# Mutating a nanobody against YbaQ

The binder covers a surface of the putative HTH-type transcriptional regulator YbaQ made up of two helical stretches, neighbouring loops and the N-terminal segment. Hydrophobic side chains lie there among polar and acidic ones.

Target sequence: MLMHNPPHPGEVLRELCLEPLGLTVTAAAEALGVSRKTLSAVLNGKAGISPEMAIRLSIAFDTSAESWMNQQSQYELWHAEQHRNELNVKKLVAA

Starting nanobody: EVQLVESGGGVVQPGGSLRLSCVASRIIFSISIMAWYRQTPGNQRDWLATIFDTGKTHYADSVKGRFTVSRDNAKNTVYLQMNSLRPEDTALYYCRDVNGGYWGQGTLVTVSS

The predicted pose of the binder on its target:
Amino acid sequence: MLMHNPPHPGEVLRELCLEPLGLTVTAAAEALGVSRKTLSAVLNGKAGISPEMAIRLSIAFDTSAESWMNQQSQYELWHAEQHRNELNVKKLVAA
Amino acid sequence: EVQLVESGGGVVQPGGSLRLSCVASRIIFSISIMAWYRQTPGNQRDWLATIFDTGKTHYADSVKGRFTVSRDNAKNTVYLQMNSLRPEDTALYYCRDVNGGYWGQGTLVTVSS
């Protein structure tokens, strides 16, 4: 099931974890065991959530890693879908 | 299309209680992280509570101890139990699917003597 225009996982992370707890990027990065630069790239939408990052988030914030991976894939699929007509794909099977 | 439908709002006296419900459709509810927000006219929506897919909960200081968020995955429903209501709790209350970025239409809660 495809989400419609879902937020980037970085925005979800900011809303769920940083803002409610009043965490700075520096403090969150330290707790996650990553550099501030790495976390900032995710928060600003410049990088996605890797499986390793999903695990780190699940430990630090008691979320499921599956939830983060689903968010990442839904975001990417939505943006790829916006270019469906540019893919030039022939239908090979009849329903 | 995704729908989030809040209900249970109404008029209540100070010190009273209300239970809000939000029924979600067309989302993968079991892995969704759900939140409650509220809004007064002219202001941004204020975060109140989050319930994670694991069942863990977080609360804003303004409602901690008075409000309880819970979920029933079998019914695709999230609840907000509101106790010890005060006039400042008067607002339009919104359910949010954080992962999908969806908002409900809101349910009005009025606390007045």

Numbering runs sequentially along each chain, without an antibody scheme. Every structure and every change in binding here is predicted, not measured.

## G100F

Any binding penalty from G100F?

Result: Yes, a predicted penalty. The binder's G100, in CDR3, only grazes the target's M3, H4, P6 and P7. With phenylalanine there is no reliable pose, so crowding is only a possible explanation.

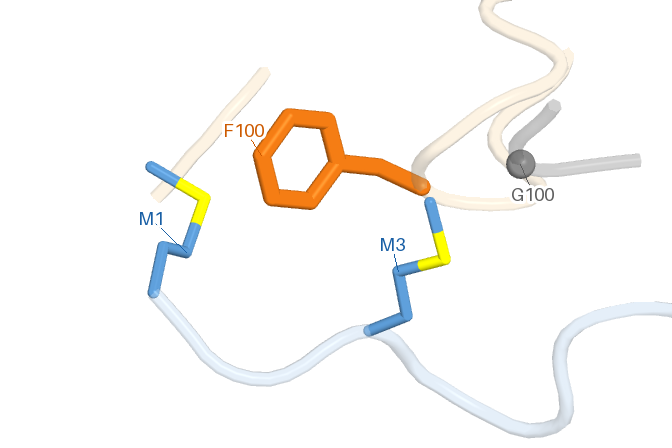
G100F near target M1 and M3, with the old side chain gray, the new one orange and target residues blue. Here and below, any dashes link polar atoms that lie close in one sampled model; the text counts only contacts that most of the models share.

## D53G

Where does D53G stand relative to the current lead?

Result: Far behind in predicted binding. The binder's D53, in CDR2, hydrogen-bonds to target S64. Glycine cannot offer that side-chain bond and may loosen the loop, though its pose is too uncertain to tell.

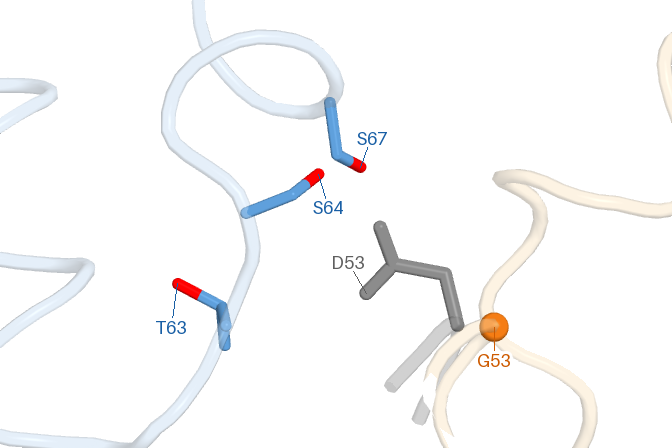
D53G laid onto the earlier design's pose, near target T63, S64 and S67.

## I31L

What would you anticipate from I31L?

Result: Essentially no predicted change. In CDR1, leucine keeps isoleucine's backbone hydrogen bond to target S67 and its packing against N70, and adds contact with E66. These similar hydrophobic residues seem interchangeable, and the lead keeps isoleucine.

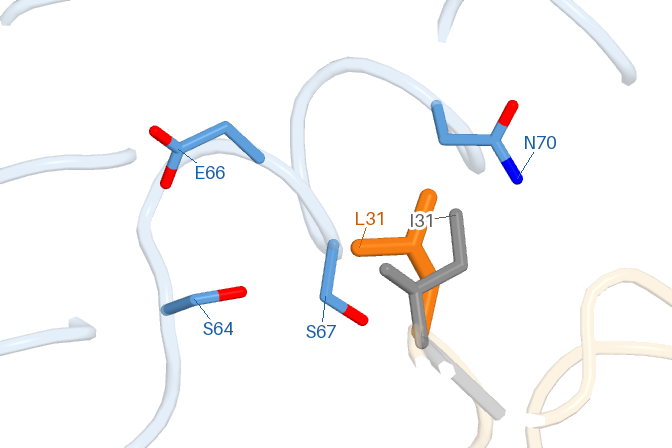
I31L beside target E66, S67 and N70.

## G100R

Does G100R reduce binding?

Result: Yes, the prediction falls. Like phenylalanine, arginine in place of this lightly touching glycine gives no dependable pose. CDR3 may need glycine's small size or backbone freedom here.

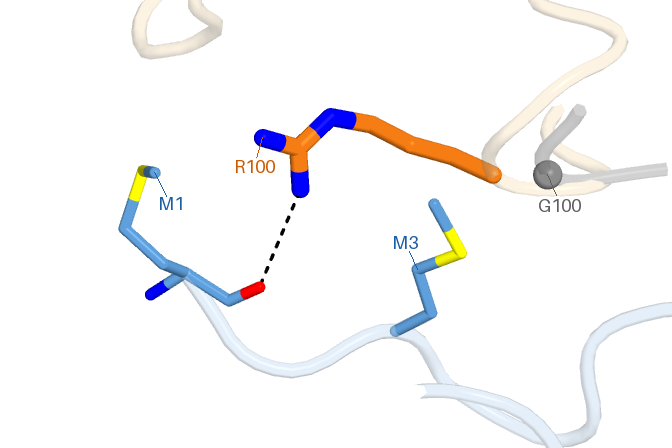
G100R near target M1 and M3.

## I33W

Is I33W a gain or a loss?

Result: A large predicted gain, and this design becomes the current lead. In CDR1, isoleucine rests only on target L16. Tryptophan reaches target V12, T63, S67 and W68 and hydrogen-bonds to S67. Its broad ring, with an NH donor, seems to suit this partly hydrophobic, partly polar patch.

The binder's F52 and H58 also pick up target C17 and L21, respectively, while its Y37, R96 and V98 lose contacts with target E15.

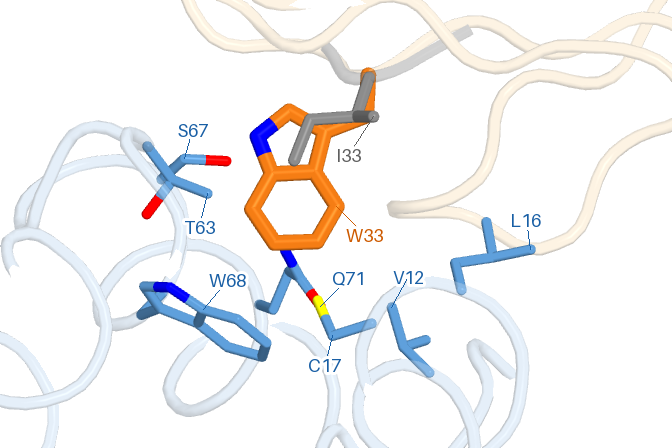
I33W among target V12, L16, T63, S67 and W68.

## I31N

Any binding penalty from I31N?

Result: Yes, a large one is predicted. The lead's isoleucine lies against target E66 and N70, with a backbone hydrogen bond to S67. Asparagine holds no lasting contact. Since leucine is tolerated, a hydrophobic side chain probably helps seat this part of CDR1.

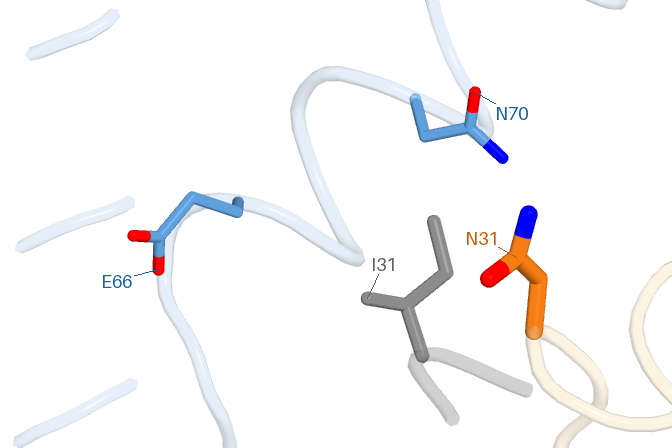
I31N beside target E66 and N70.

## W33L

Where does W33L stand against the current lead?

Result: Far behind in modelled binding. Leucine touches only target L16, as the original isoleucine does, giving up tryptophan's wider packing and its hydrogen bond to target S67. Hydrophobicity alone appears insufficient.

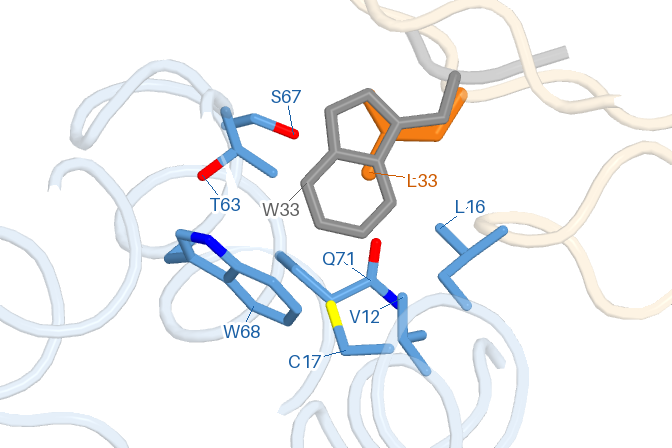
W33L among target V12, L16, T63, S67 and W68.

## R96A

What would you expect from R96A?

Result: A steep predicted decline. The lead's R96, in CDR3, only brushes target E15 and L16, and alanine has no stable contact. So small a change does not explain the drop. Arginine may support the loop or offer useful charge near E15, its salt-bridge partner in the starting design.

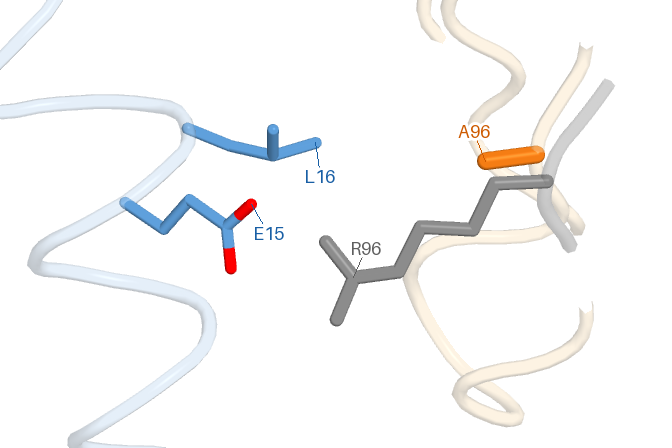
R96A near target E15 and L16.

## V98Y

Does V98Y weaken binding?

Result: Yes, sharply, in the prediction. This CDR3 valine sits against target V12 and L16. Tyrosine touches target E15 and L16 and hydrogen-bonds to E15, but the binder's W33 and N99 both lose hydrogen bonds to target S67. The larger ring may unsettle its neighbours.

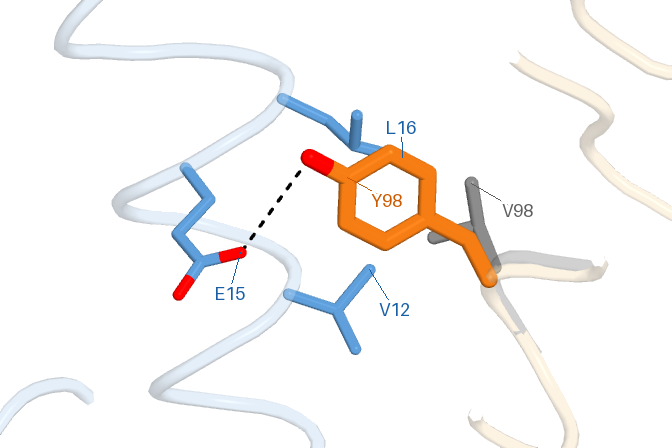
V98Y beside target V12, E15 and L16.

## V98P

Gain or loss for V98P?

Result: A predicted gain, making this the current lead, with W33 retained. Proline keeps valine's contact with target L16 but drops V12. The binder's W33 now reaches L16 too, and its Y37 regains a hydrogen bond to target E15, although some contacts with target S67 go. A compact ring may steady CDR3 without tyrosine's bulk.

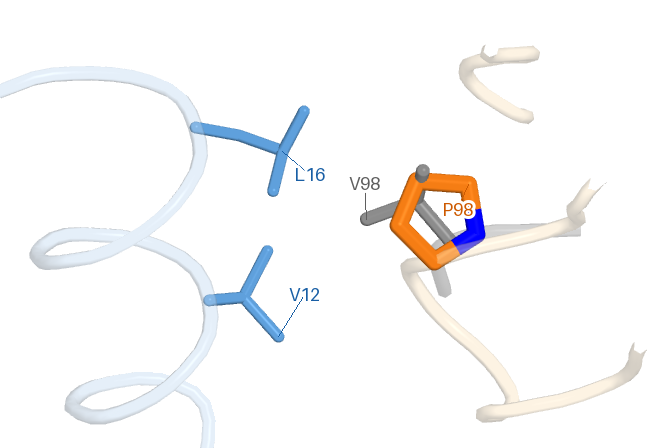
V98P beside target V12 and L16.

## N99Y

Does N99Y carry a binding penalty?

Result: Yes, a heavy predicted one. This CDR3 asparagine rests on target Q71. Tyrosine keeps that contact, reaches target M3 and hydrogen-bonds to N70, while the binder's I31 loses its backbone bond to target S67. The added bulk may shift CDR1, but the contacts do not clearly account for the loss.

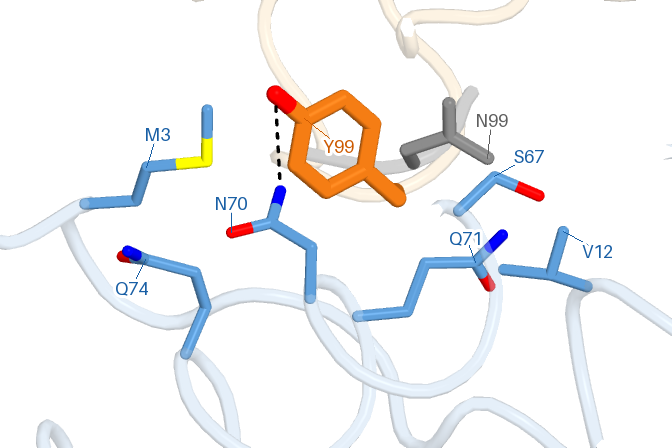
N99Y near target M3, S67, N70 and Q71.

## T54E

How does T54E compare with the current lead?

Result: It falls far behind in predicted binding. In CDR2, threonine hydrogen-bonds to the backbone of target D62 and fits against D62, T63 and S64. Glutamate keeps only the S64 contact and brings its negative charge close to target E66. Both the lost bond and repulsion probably hurt.

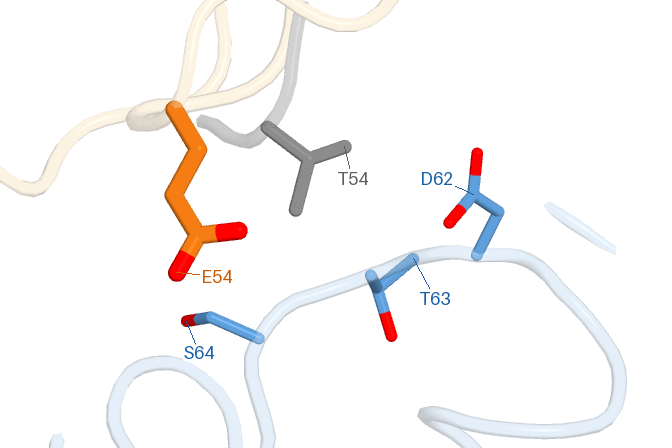
T54E beside target D62, T63 and S64.

## W33T

What would you anticipate from W33T?

Result: A large predicted decline. The lead's tryptophan spans target V12, L16, C17, T63 and W68 and hydrogen-bonds to S67. Threonine yields no trustworthy pose and is presumably too small to cover that patch.

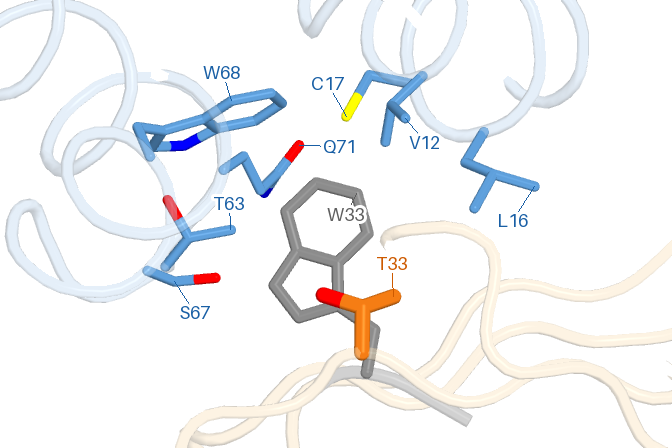
W33T among target V12, L16, C17, T63, S67 and W68.

## F52H

Does F52H reduce binding?

Result: Yes, greatly, according to the prediction. This CDR2 phenylalanine lies against target C17 and T63, whereas histidine keeps only T63. A smaller, more polar ring seems a poorer match for the nonpolar surface around C17.

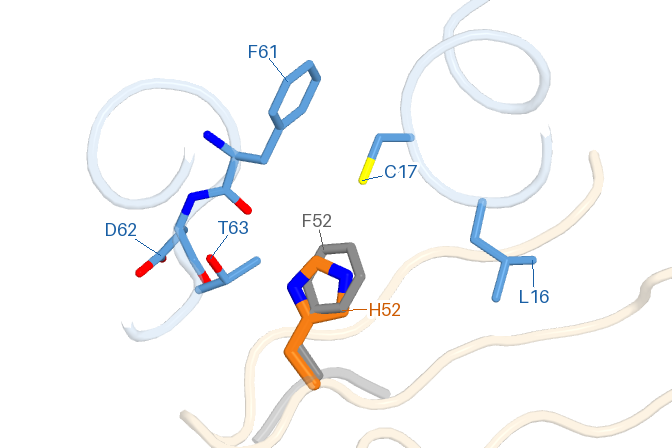
F52H near target L16, C17 and T63.

## G101R

Is G101R a gain or a loss?

Result: A predicted loss. This CDR3 glycine hardly meets target P7. Arginine packs there, hydrogen-bonds to the backbone of target N5 and forms a salt bridge with target E11. However, the binder's I31 loses its bond to target S67, and its H58 leaves target L21. The new contacts may come at the expense of the overall fit.

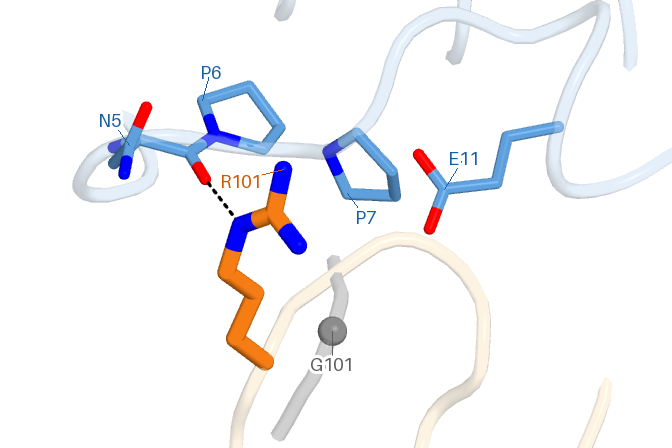
G101R near target N5, P7 and E11.

## Y102R

Any binding penalty from Y102R?

Result: Yes, a large computed penalty. This CDR3 tyrosine hydrogen-bonds to the backbone of target H4, which arginine merely touches. The bonds from binder Y37 and R96 to target E15 disappear, as does the one from binder I31 to target S67. Tyrosine may help position the wider interface.

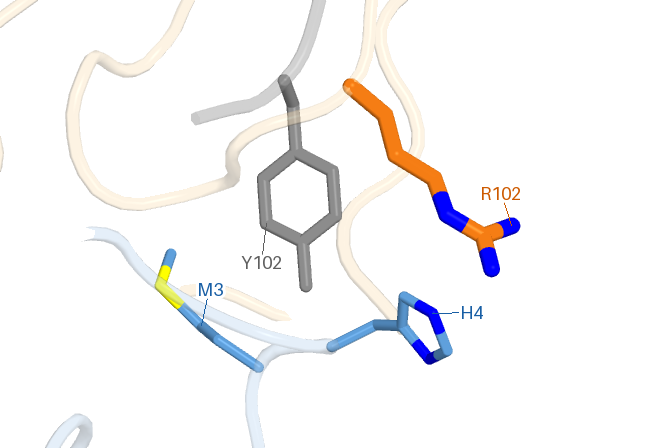
Y102R beside target M3 and H4.

## W33L alongside P98

Where does W33L stand when the lead also carries P98?

Result: Far behind in predicted binding. Replacing the tryptophan that spans target V12, L16, C17, T63 and W68 leaves no convincing pose. Proline apparently cannot make up for the missing ring.

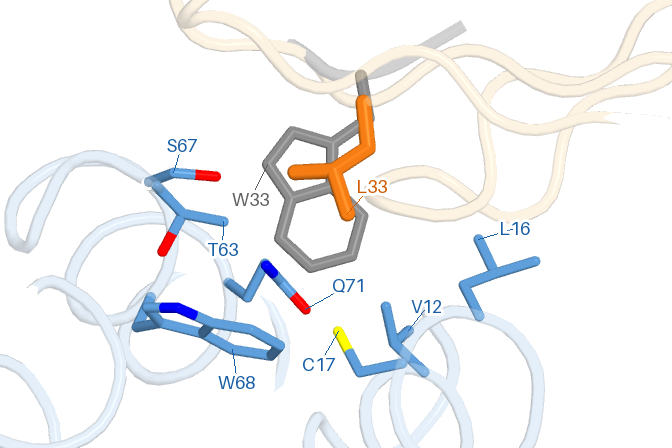
W33L among target V12, L16, C17, T63, S67 and W68.

## H58M

What would you expect from H58M?

Result: Essentially no predicted change. This CDR2 histidine touches target L21, and methionine reaches both P20 and L21. It suits that hydrophobic spot chemically but brings no evident advantage, so histidine stays.

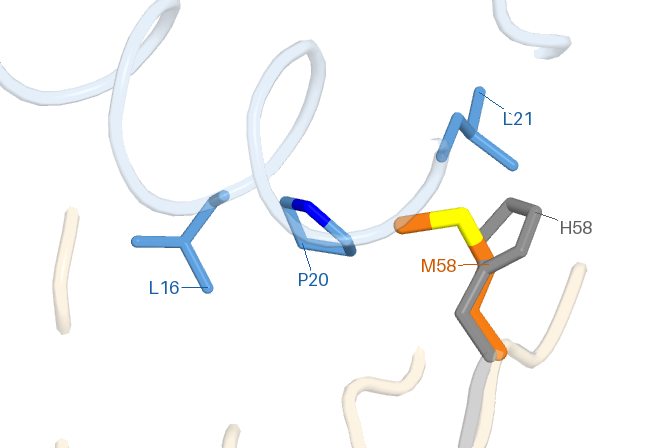
H58M near target P20 and L21.

## The final design

The best design carries I33W and V98P. Its interface is confidently modelled, and its predicted binding is far better than the starting nanobody's.

Final sequence: EVQLVESGGGVVQPGGSLRLSCVASRIIFSISWMAWYRQTPGNQRDWLATIFDTGKTHYADSVKGRFTVSRDNAKNTVYLQMNSLRPEDTALYYCRDPNGGYWGQGTLVTVSS

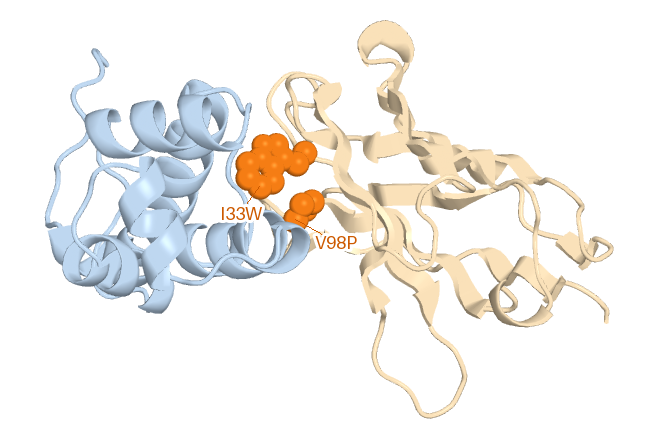
The whole final complex, with the target pale blue, the binder pale orange and the side chains that differ from the start as orange spheres.

## What this target wants from a binder

Above all, the predictions favor tryptophan at binder position 33, covering target V12, L16, C17, T63 and W68 and hydrogen-bonding to S67. Around it they favor phenylalanine at 52, compact proline at 98, and isoleucine or leucine at 31.

Polar contacts complete the modelled interface. Binder D53 bonds to target S64, binder T54 and Y102 to the backbones of target D62 and H4, and binder R96 pairs with target E15. Binder position 58 accepts histidine or methionine.

The predictions argue against smaller residues at binder position 33, asparagine at 31, histidine at 52, glutamate at 54, arginine at 102 and removing the side chains of D53 or R96. They also discourage bulky replacements from 98 through 101, even ones that add contacts.